Client: A phenylalanine near the end of the target chain is the only aromatic residue at this site. The target is a chemotaxis protein from Caulobacteraceae, possibly one domain of it, and the design is an 80-residue minibinder.

Target sequence: MLSRSRTLLTAVSDELAEIRAQVDELSGLTSELMGYCPPEKLSGVMARIQDFDLLIQRLDGLSGLSAALGAGVPMDTALQVLTLTDQSNRLSPGATQASADKASGDLMLFD

Starting binder: SPLAELVKKAKELGGDAELVREIAEAIASELGVDPKRIEIALVEDYLIIKIGTKQFFIPLDEPDAVEEFKEQVRSYLKAQ

The predicted pose of the binder on its target:
Amino acid sequence: MLSRSRTLLTAVSDELAEIRAQVDELSGLTSELMGYCPPEKLSGVMARIQDFDLLIQRLDGLSGLSAALGAGVPMDTALQVLTLTDQSNRLSPGATQASADKASGDLMLFD
Amino acid sequence: SPLAELVKKAKELGGDAELVREIAEAIASELGVDPKRIEIALVEDYLIIKIGTKQFFIPLDEPDAVEEFKEQVRSYLKAQ
């Protein structure tokens, strides 16, 4: 049962990577089509391209997390792979209830 | 194997930017991977290696992990 679950998580990671590649292709197509776009709509199209970049980063994070779990990486370690703070907050059960860390009043320091 | 020695070094001494770069260079050399495709991070007891969109994990405390990683990468490249 645990081995089958890890095999599924690895497969889910591969599916997410495939979807990420397809989104990247669509982003590229959208950039190509900007040449035919009326000038008054160009800023909107550029905003959508930025949305594609964010979506790609979200898919990459999920793919990495699923791959880590499929490889047997402990949950706490696997969650540290996520680079998007909002995504980390949504996926971390304890952190979804945490308020902003401004309650301490201190700057966060990287060691 | 140069990669295996570098991974052992990462386990014993911890990672820094120079060691990470050496590991990336060893992966590129030993496995024929474009170095621009390689991203590496050390998180706790795991070396995380991303090649293109695929992520691989080397547990630093497992003796066969480097050879398993190499086999996984070779299989991945064959499927490309």

How should I read the comparisons?

Consultant: Every structure and binding effect here is computed, not measured in a laboratory. Each step alters the binder and is compared with the working design, the best one so far.

Client: The first substitution is V43S. What happens?

Consultant: Val43, on the binder's first strand, rests against target Gln80. With serine the design ranks worse, and no reliable binding arrangement emerges. A small polar side chain probably cannot replace valine's nonpolar surface.

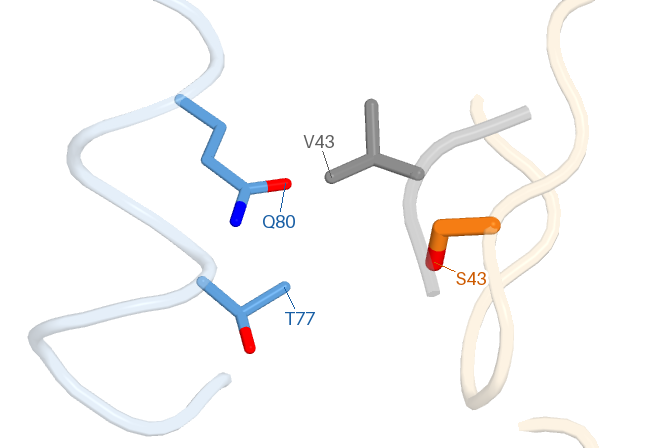
V43S beside target Thr77 and Gln80, with the old side chain gray, the new one orange and target residues blue. In every panel, a dashed line is a polar contact in that particular model; only those that persist from model to model count as bonds in the text.

Client: What about Q55G?

Consultant: Gln55, on the binder's third strand, only grazes target Asp60, Gly64, Ala67 and Val81. This variant ranks worse, and its placement is uncertain. Glycine may leave that space empty while also loosening the strand.

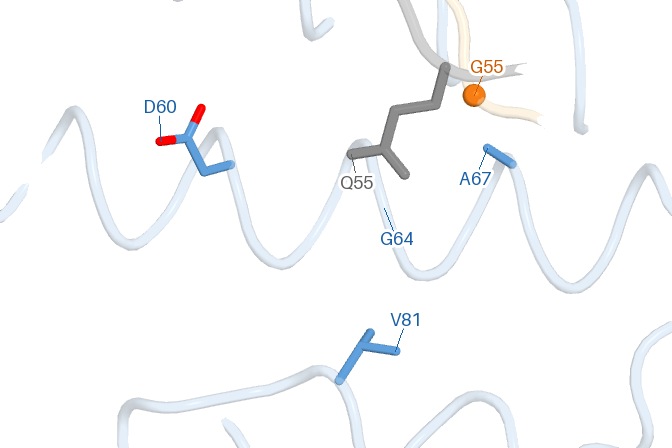
Q55G with target Asp60, Gly64, Ala67 and Val81.

Client: And F57D, on the same strand?

Consultant: Binder Phe57 lies against target Ala67, Ala68, Ala71 and Val73. Aspartate ranks worse, with no dependable model of the complex. Burying a charge on this nonpolar patch would likely cost hydration and offer little in return.

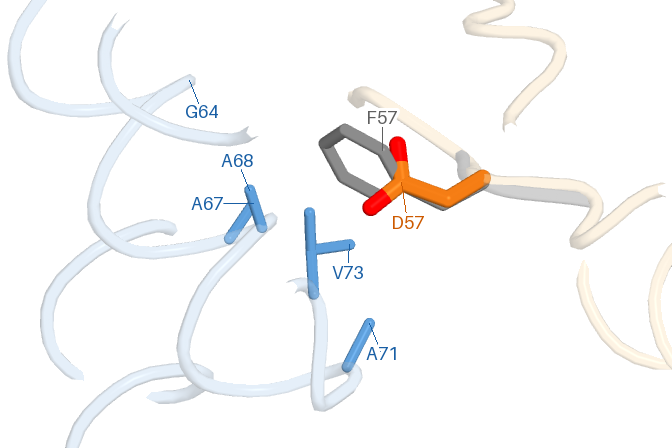
F57D laid onto the earlier design's pose, near target Ala67, Ala68, Ala71 and Val73.

Client: How does P35E fare?

Consultant: Pro35 sits in a binder loop without lasting contact with the target. The ranking is about the same, so the working design keeps proline. Although the binder shifts on the target, glutamate finds no steady partner either, which may explain the indifference.

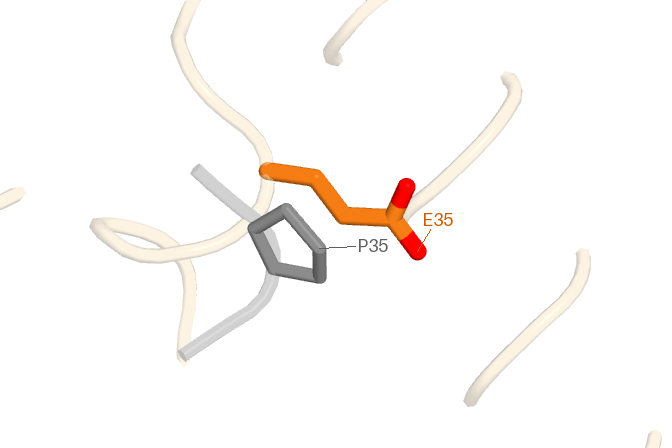
P35E, with no target residue close enough to be drawn.

Client: What does K54N do?

Consultant: Lys54, on the binder's third strand, forms a salt bridge with target Asp14. The substitution ranks worse and leaves the docking unresolved. Asparagine is shorter and neutral, so losing the charge pair is the likely cause.

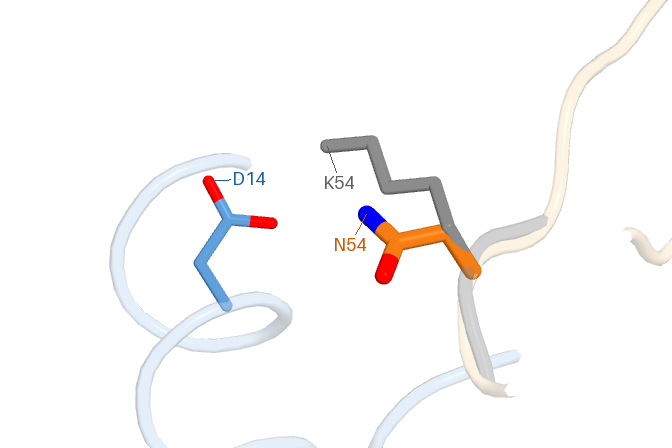
K54N laid onto the earlier design's pose, with target Asp14.

Client: This step pairs V20D with T53Y. What follows?

Consultant: Val20, on the binder's second helix, has no steady target contact, while binder Thr53, in a loop, leans on target Arg20. Together they rank better, and both enter the working design. The new Asp20 remains out of contact, but Tyr53 lies along target Arg20 and Ala21 and hydrogen-bonds to Asp24. A ring tipped with a hydroxyl plausibly suits that mixed surface, though neither substitution is tested alone.

Elsewhere, binder Glu39 comes near target Asp111, a potentially repulsive pairing.

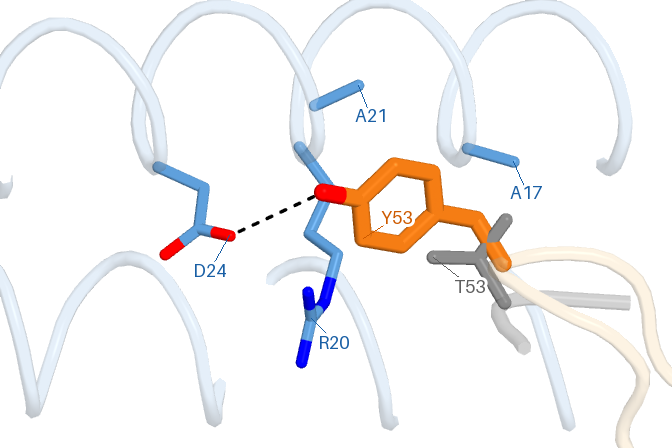
T53Y with target Ala17, Arg20, Ala21 and Asp24.

Client: What about V43L?

Consultant: Binder Val43 now touches target Gln80 and Met108. Leucine ranks better and is carried forward. It settles against target Thr77 and Gln80, suggesting that a longer nonpolar side chain reaches their carbon atoms more easily. Binder Phe57 also gains contact with target Val81, and binder Glu39 is no longer near target Asp111, both of which may help.

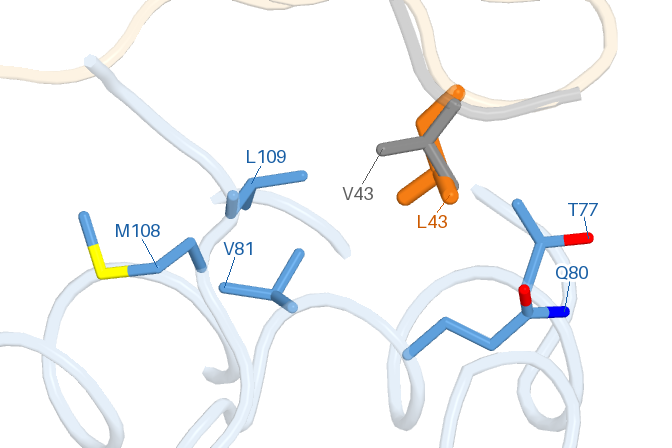
V43L among target Thr77, Gln80, Val81, Met108 and Leu109.

Client: And L43T at that position?

Consultant: Binder Leu43 covers target Thr77 and Gln80. Threonine ranks far worse, and the binder has no convincing placement. Like serine, it is short and polar, so the variants together suggest a need for nonpolar reach.

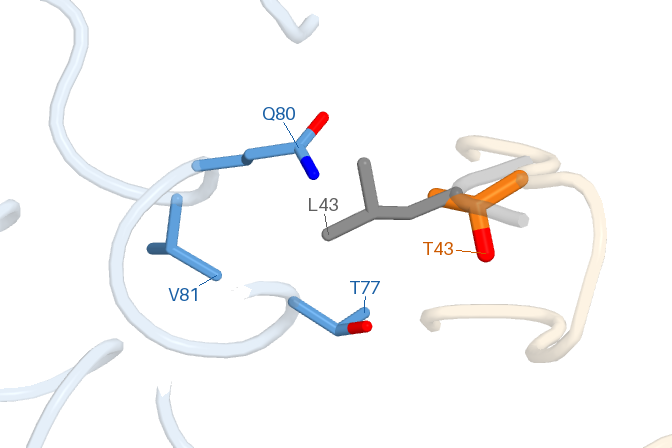
L43T laid onto the earlier design's pose, with target Thr77, Gln80 and Val81.

Client: How about A41I?

Consultant: Ala41, on the binder's first strand, nestles against target Leu109 and Phe110, the phenylalanine you mention. The design ranks far worse. Isoleucine holds no steady target contact despite being more hydrophobic, so its bulk probably keeps the target's tail from lying against the strand.

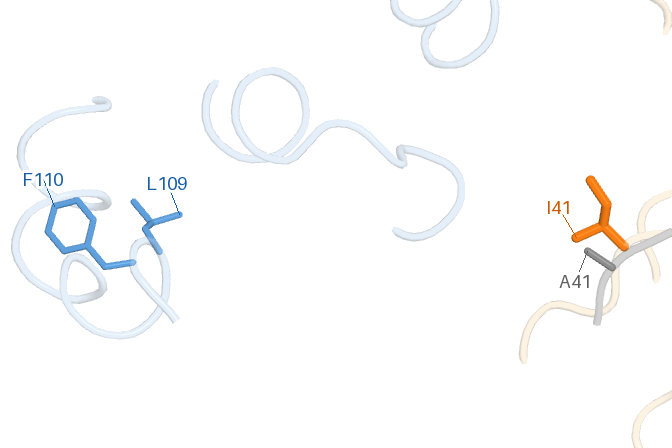
A41I with target Leu109 and Phe110.

Client: What happens with Y46L and F57L together?

Consultant: Tyr46, on the binder's second strand, meets target Val73, Pro74 and Thr77. Binder Phe57 spans target Ala67, Ala68, Ala71, Val73 and Val81. The pair ranks far worse, without a trustworthy bound arrangement. Leucines may cover these surfaces less well than broad rings, but this step cannot separate their effects.

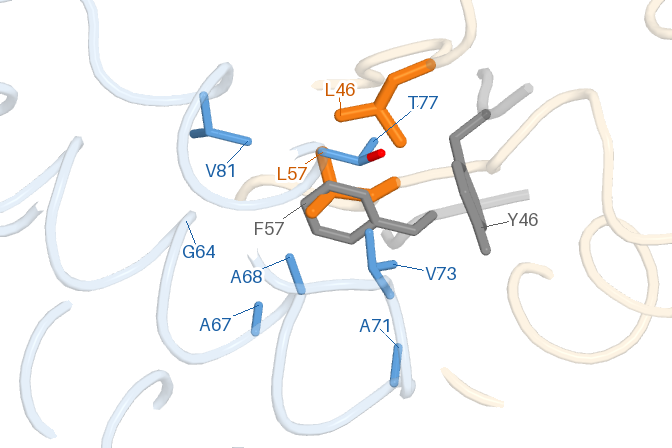
Y46L and F57L near target Ala67, Ala68, Ala71, Val73, Thr77 and Val81.

Client: And A41V with Y53R?

Consultant: Binder Ala41 touches target Leu109 and Phe110, while binder Tyr53 engages target Arg20, Ala21 and Asp24. This combination ranks far worse, and its docking is uncertain. Valine could crowd the tail, or arginine could be repelled by target Arg20; either or both may be responsible.

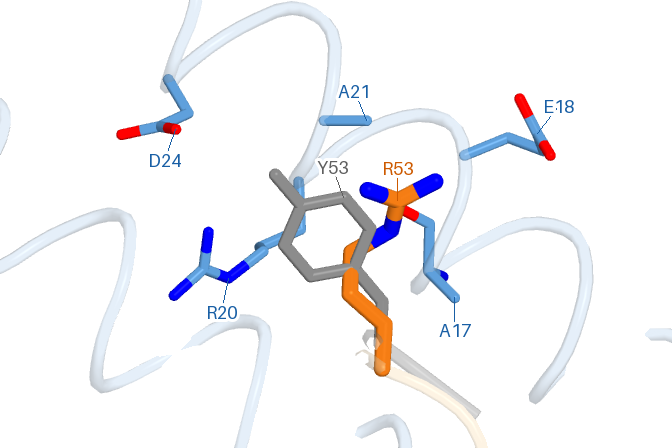
Y53R with target Ala17, Glu18, Arg20, Ala21 and Asp24.

Client: What does A41Q give?

Consultant: It replaces the same binder methyl group beside target Leu109 and Phe110, and it ranks worse. Glutamine makes no persistent contact with the target. Since both polar and nonpolar replacements lose ground, size seems to be the shared problem.

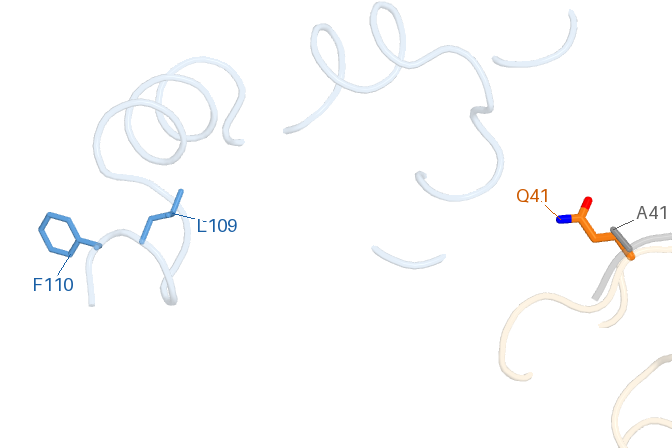
A41Q beside target Leu109 and Phe110.

Client: How does K50N compare?

Consultant: Lys50, on the binder's second strand, forms a salt bridge with target Asp60 and rests on Phe110. Asparagine ranks worse and keeps neither interaction. Lysine apparently does double duty, pairing its charged tip with the acid and laying its carbon chain against the ring.

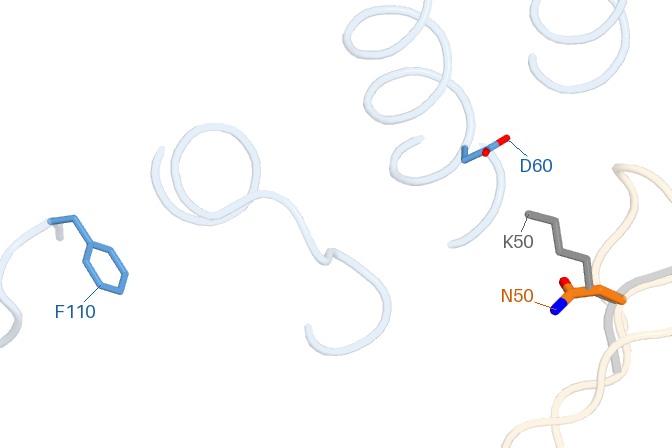
K50N with target Asp60 and Phe110.

Client: What about F57L by itself?

Consultant: Binder Phe57 covers the target's alanine patch along with Val73 and Val81. Leucine alone ranks far worse, and the complex cannot be modelled with confidence. Hydrophobicity therefore seems insufficient without the ring's shape. This substitution could account for the earlier paired loss, leaving the effect of Y46L unknown.

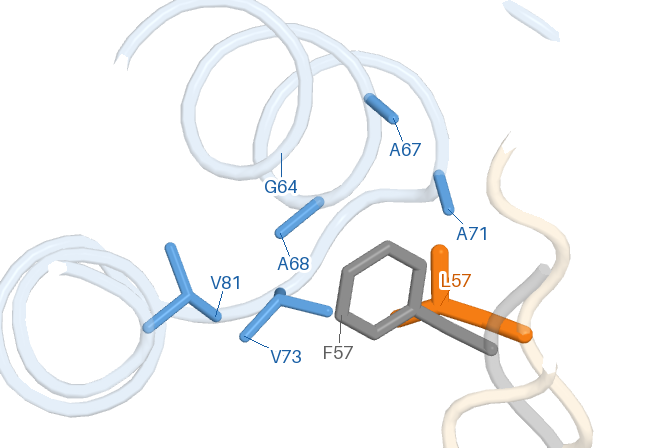
F57L with target Ala67, Ala68, Ala71, Val73 and Val81.

Client: And E39M?

Consultant: Glu39, on the binder's first strand, lies against target Phe110. The ranking is essentially unchanged, so glutamate stays. Methionine touches the same ring, suggesting that this contact does not depend on charge.

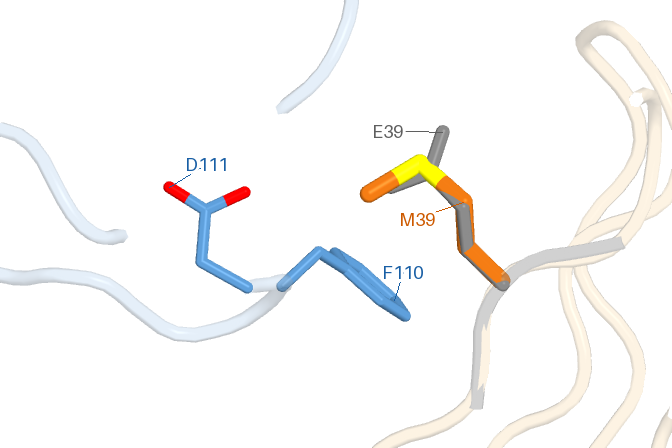
E39M beside target Phe110 and Asp111.

Client: What happens with Q55W?

Consultant: Binder Gln55 only brushes target Asp60, Gly64, Ala67, Val81 and Phe110. Tryptophan ranks far better and joins the working design. It hydrogen-bonds to target Asp60 and fits against that residue, Gly64, Ala67, Val81, Leu109 and Phe110.

Having no side chain, target Gly64 probably leaves a hollow that the large indole ring can fill, while the ring's NH offers a donor for the acid. That fits the series here: glycine supplies nothing, glutamine makes light contact, and tryptophan reaches both the target's helices and its tail.

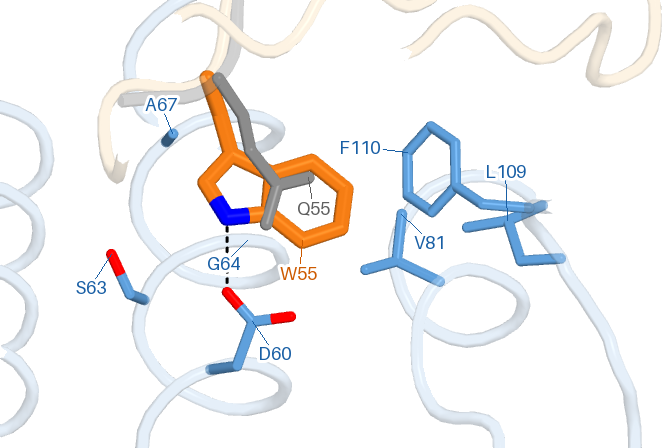
Q55W among target Asp60, Gly64, Ala67, Val81, Leu109 and Phe110.

Client: With that tryptophan in place, how does F57A do?

Consultant: Binder Phe57 still sits on target Ala67, Ala68, Ala71, Val73 and Val81. The alanine variant ranks far worse, and its methyl group merely skims target Ala71 and Val73. Binder Glu39 also loses target Phe110, and binder Leu43 and Tyr46 lose target Thr77. The ring may thus help seat the whole sheet.

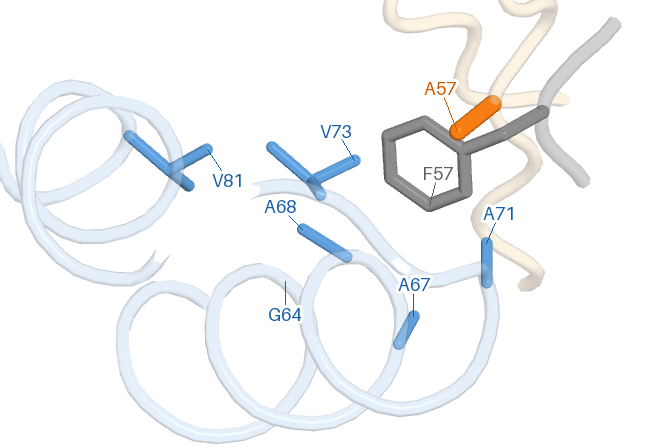
F57A with target Ala67, Ala68, Ala71, Val73 and Val81.

Client: And F57Y?

Consultant: Against binder Phe57 on that same nonpolar patch, tyrosine ranks about level, and the working design retains phenylalanine. Tyrosine contacts target Ala67, Ala68, Val73 and Val81 and hydrogen-bonds to the backbone of Gly64, but no longer rests on Ala71. The ring likely preserves most of the fit, while the new bond may only repay the cost of burying a hydroxyl.

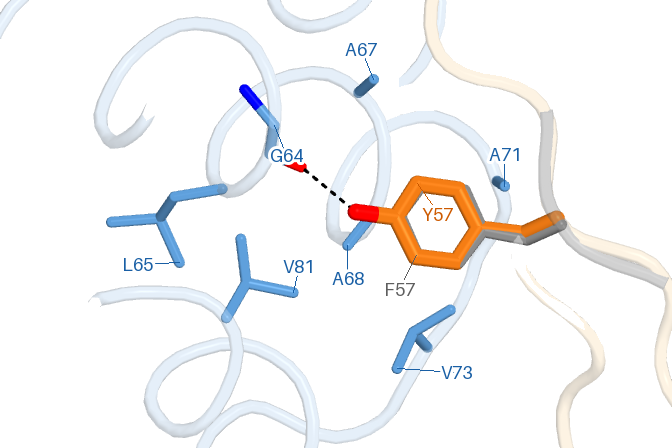
F57Y with target Gly64, Ala67, Ala68, Ala71, Val73 and Val81.

Client: What does F57L do now that the binder carries Trp55?

Consultant: Binder Phe57 again starts against the target's alanines, Val73 and Val81. Leucine ranks far worse. This time it is placed on target Ala67, Ala68 and Ala71, but misses the valines, and binder Ala41 and Ile48 lose target Phe110. Even with tryptophan nearby, spanning this patch appears to take an aromatic ring.

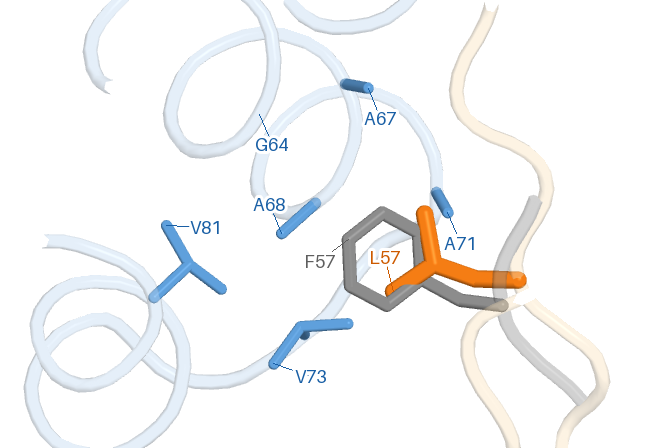
F57L near target Gly64, Ala67, Ala68, Ala71, Val73 and Val81.

Client: Which design is best overall?

Consultant: The one carrying V20D, V43L, T53Y and Q55W. It ranks far better than the start, and its interface is predicted with confidence.

Final binder: SPLAELVKKAKELGGDAELDREIAEAIASELGVDPKRIEIALLEDYLIIKIGYKWFFIPLDEPDAVEEFKEQVRSYLKAQ

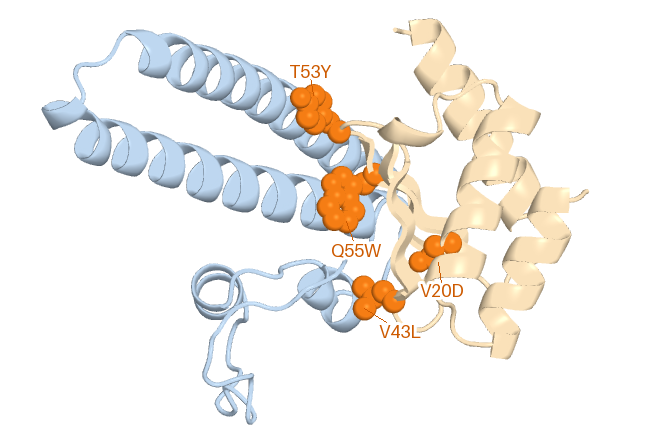
The whole final complex, with the target pale blue, the binder pale orange and side chains that differ from the start as orange spheres.

Client: So what does this target want from a binder?

Consultant: The predictions favor a sheet that sets large aromatic side chains against the target's small helical residues. Binder position 55 does best with tryptophan, over target Gly64 and bonded to Asp60. Position 57 calls for phenylalanine or tyrosine across the alanine and valine patch. Nearby, leucine is preferred at 43, against target Thr77 and Gln80, and alanine at 41, apparently leaving room for target Leu109 and Phe110.

Around that core, the predictions favor binder lysines at 50 and 54, paired with target Asp60 and Asp14 respectively. Binder Tyr53 looks useful beside target Arg20 and Asp24, though its gain comes jointly with V20D. Binder Glu44 hydrogen-bonds to target Thr77 and Gln80, and binder Tyr46 and Ile48 add packing, but none is tested alone. Positions 35 and 39 tolerate the substitutions tried.

For predicted binding, avoid extra bulk at 41, short polar residues at 43, glycine at 55, trading either lysine for asparagine, and giving up the ring at 57, even for another hydrophobic side chain.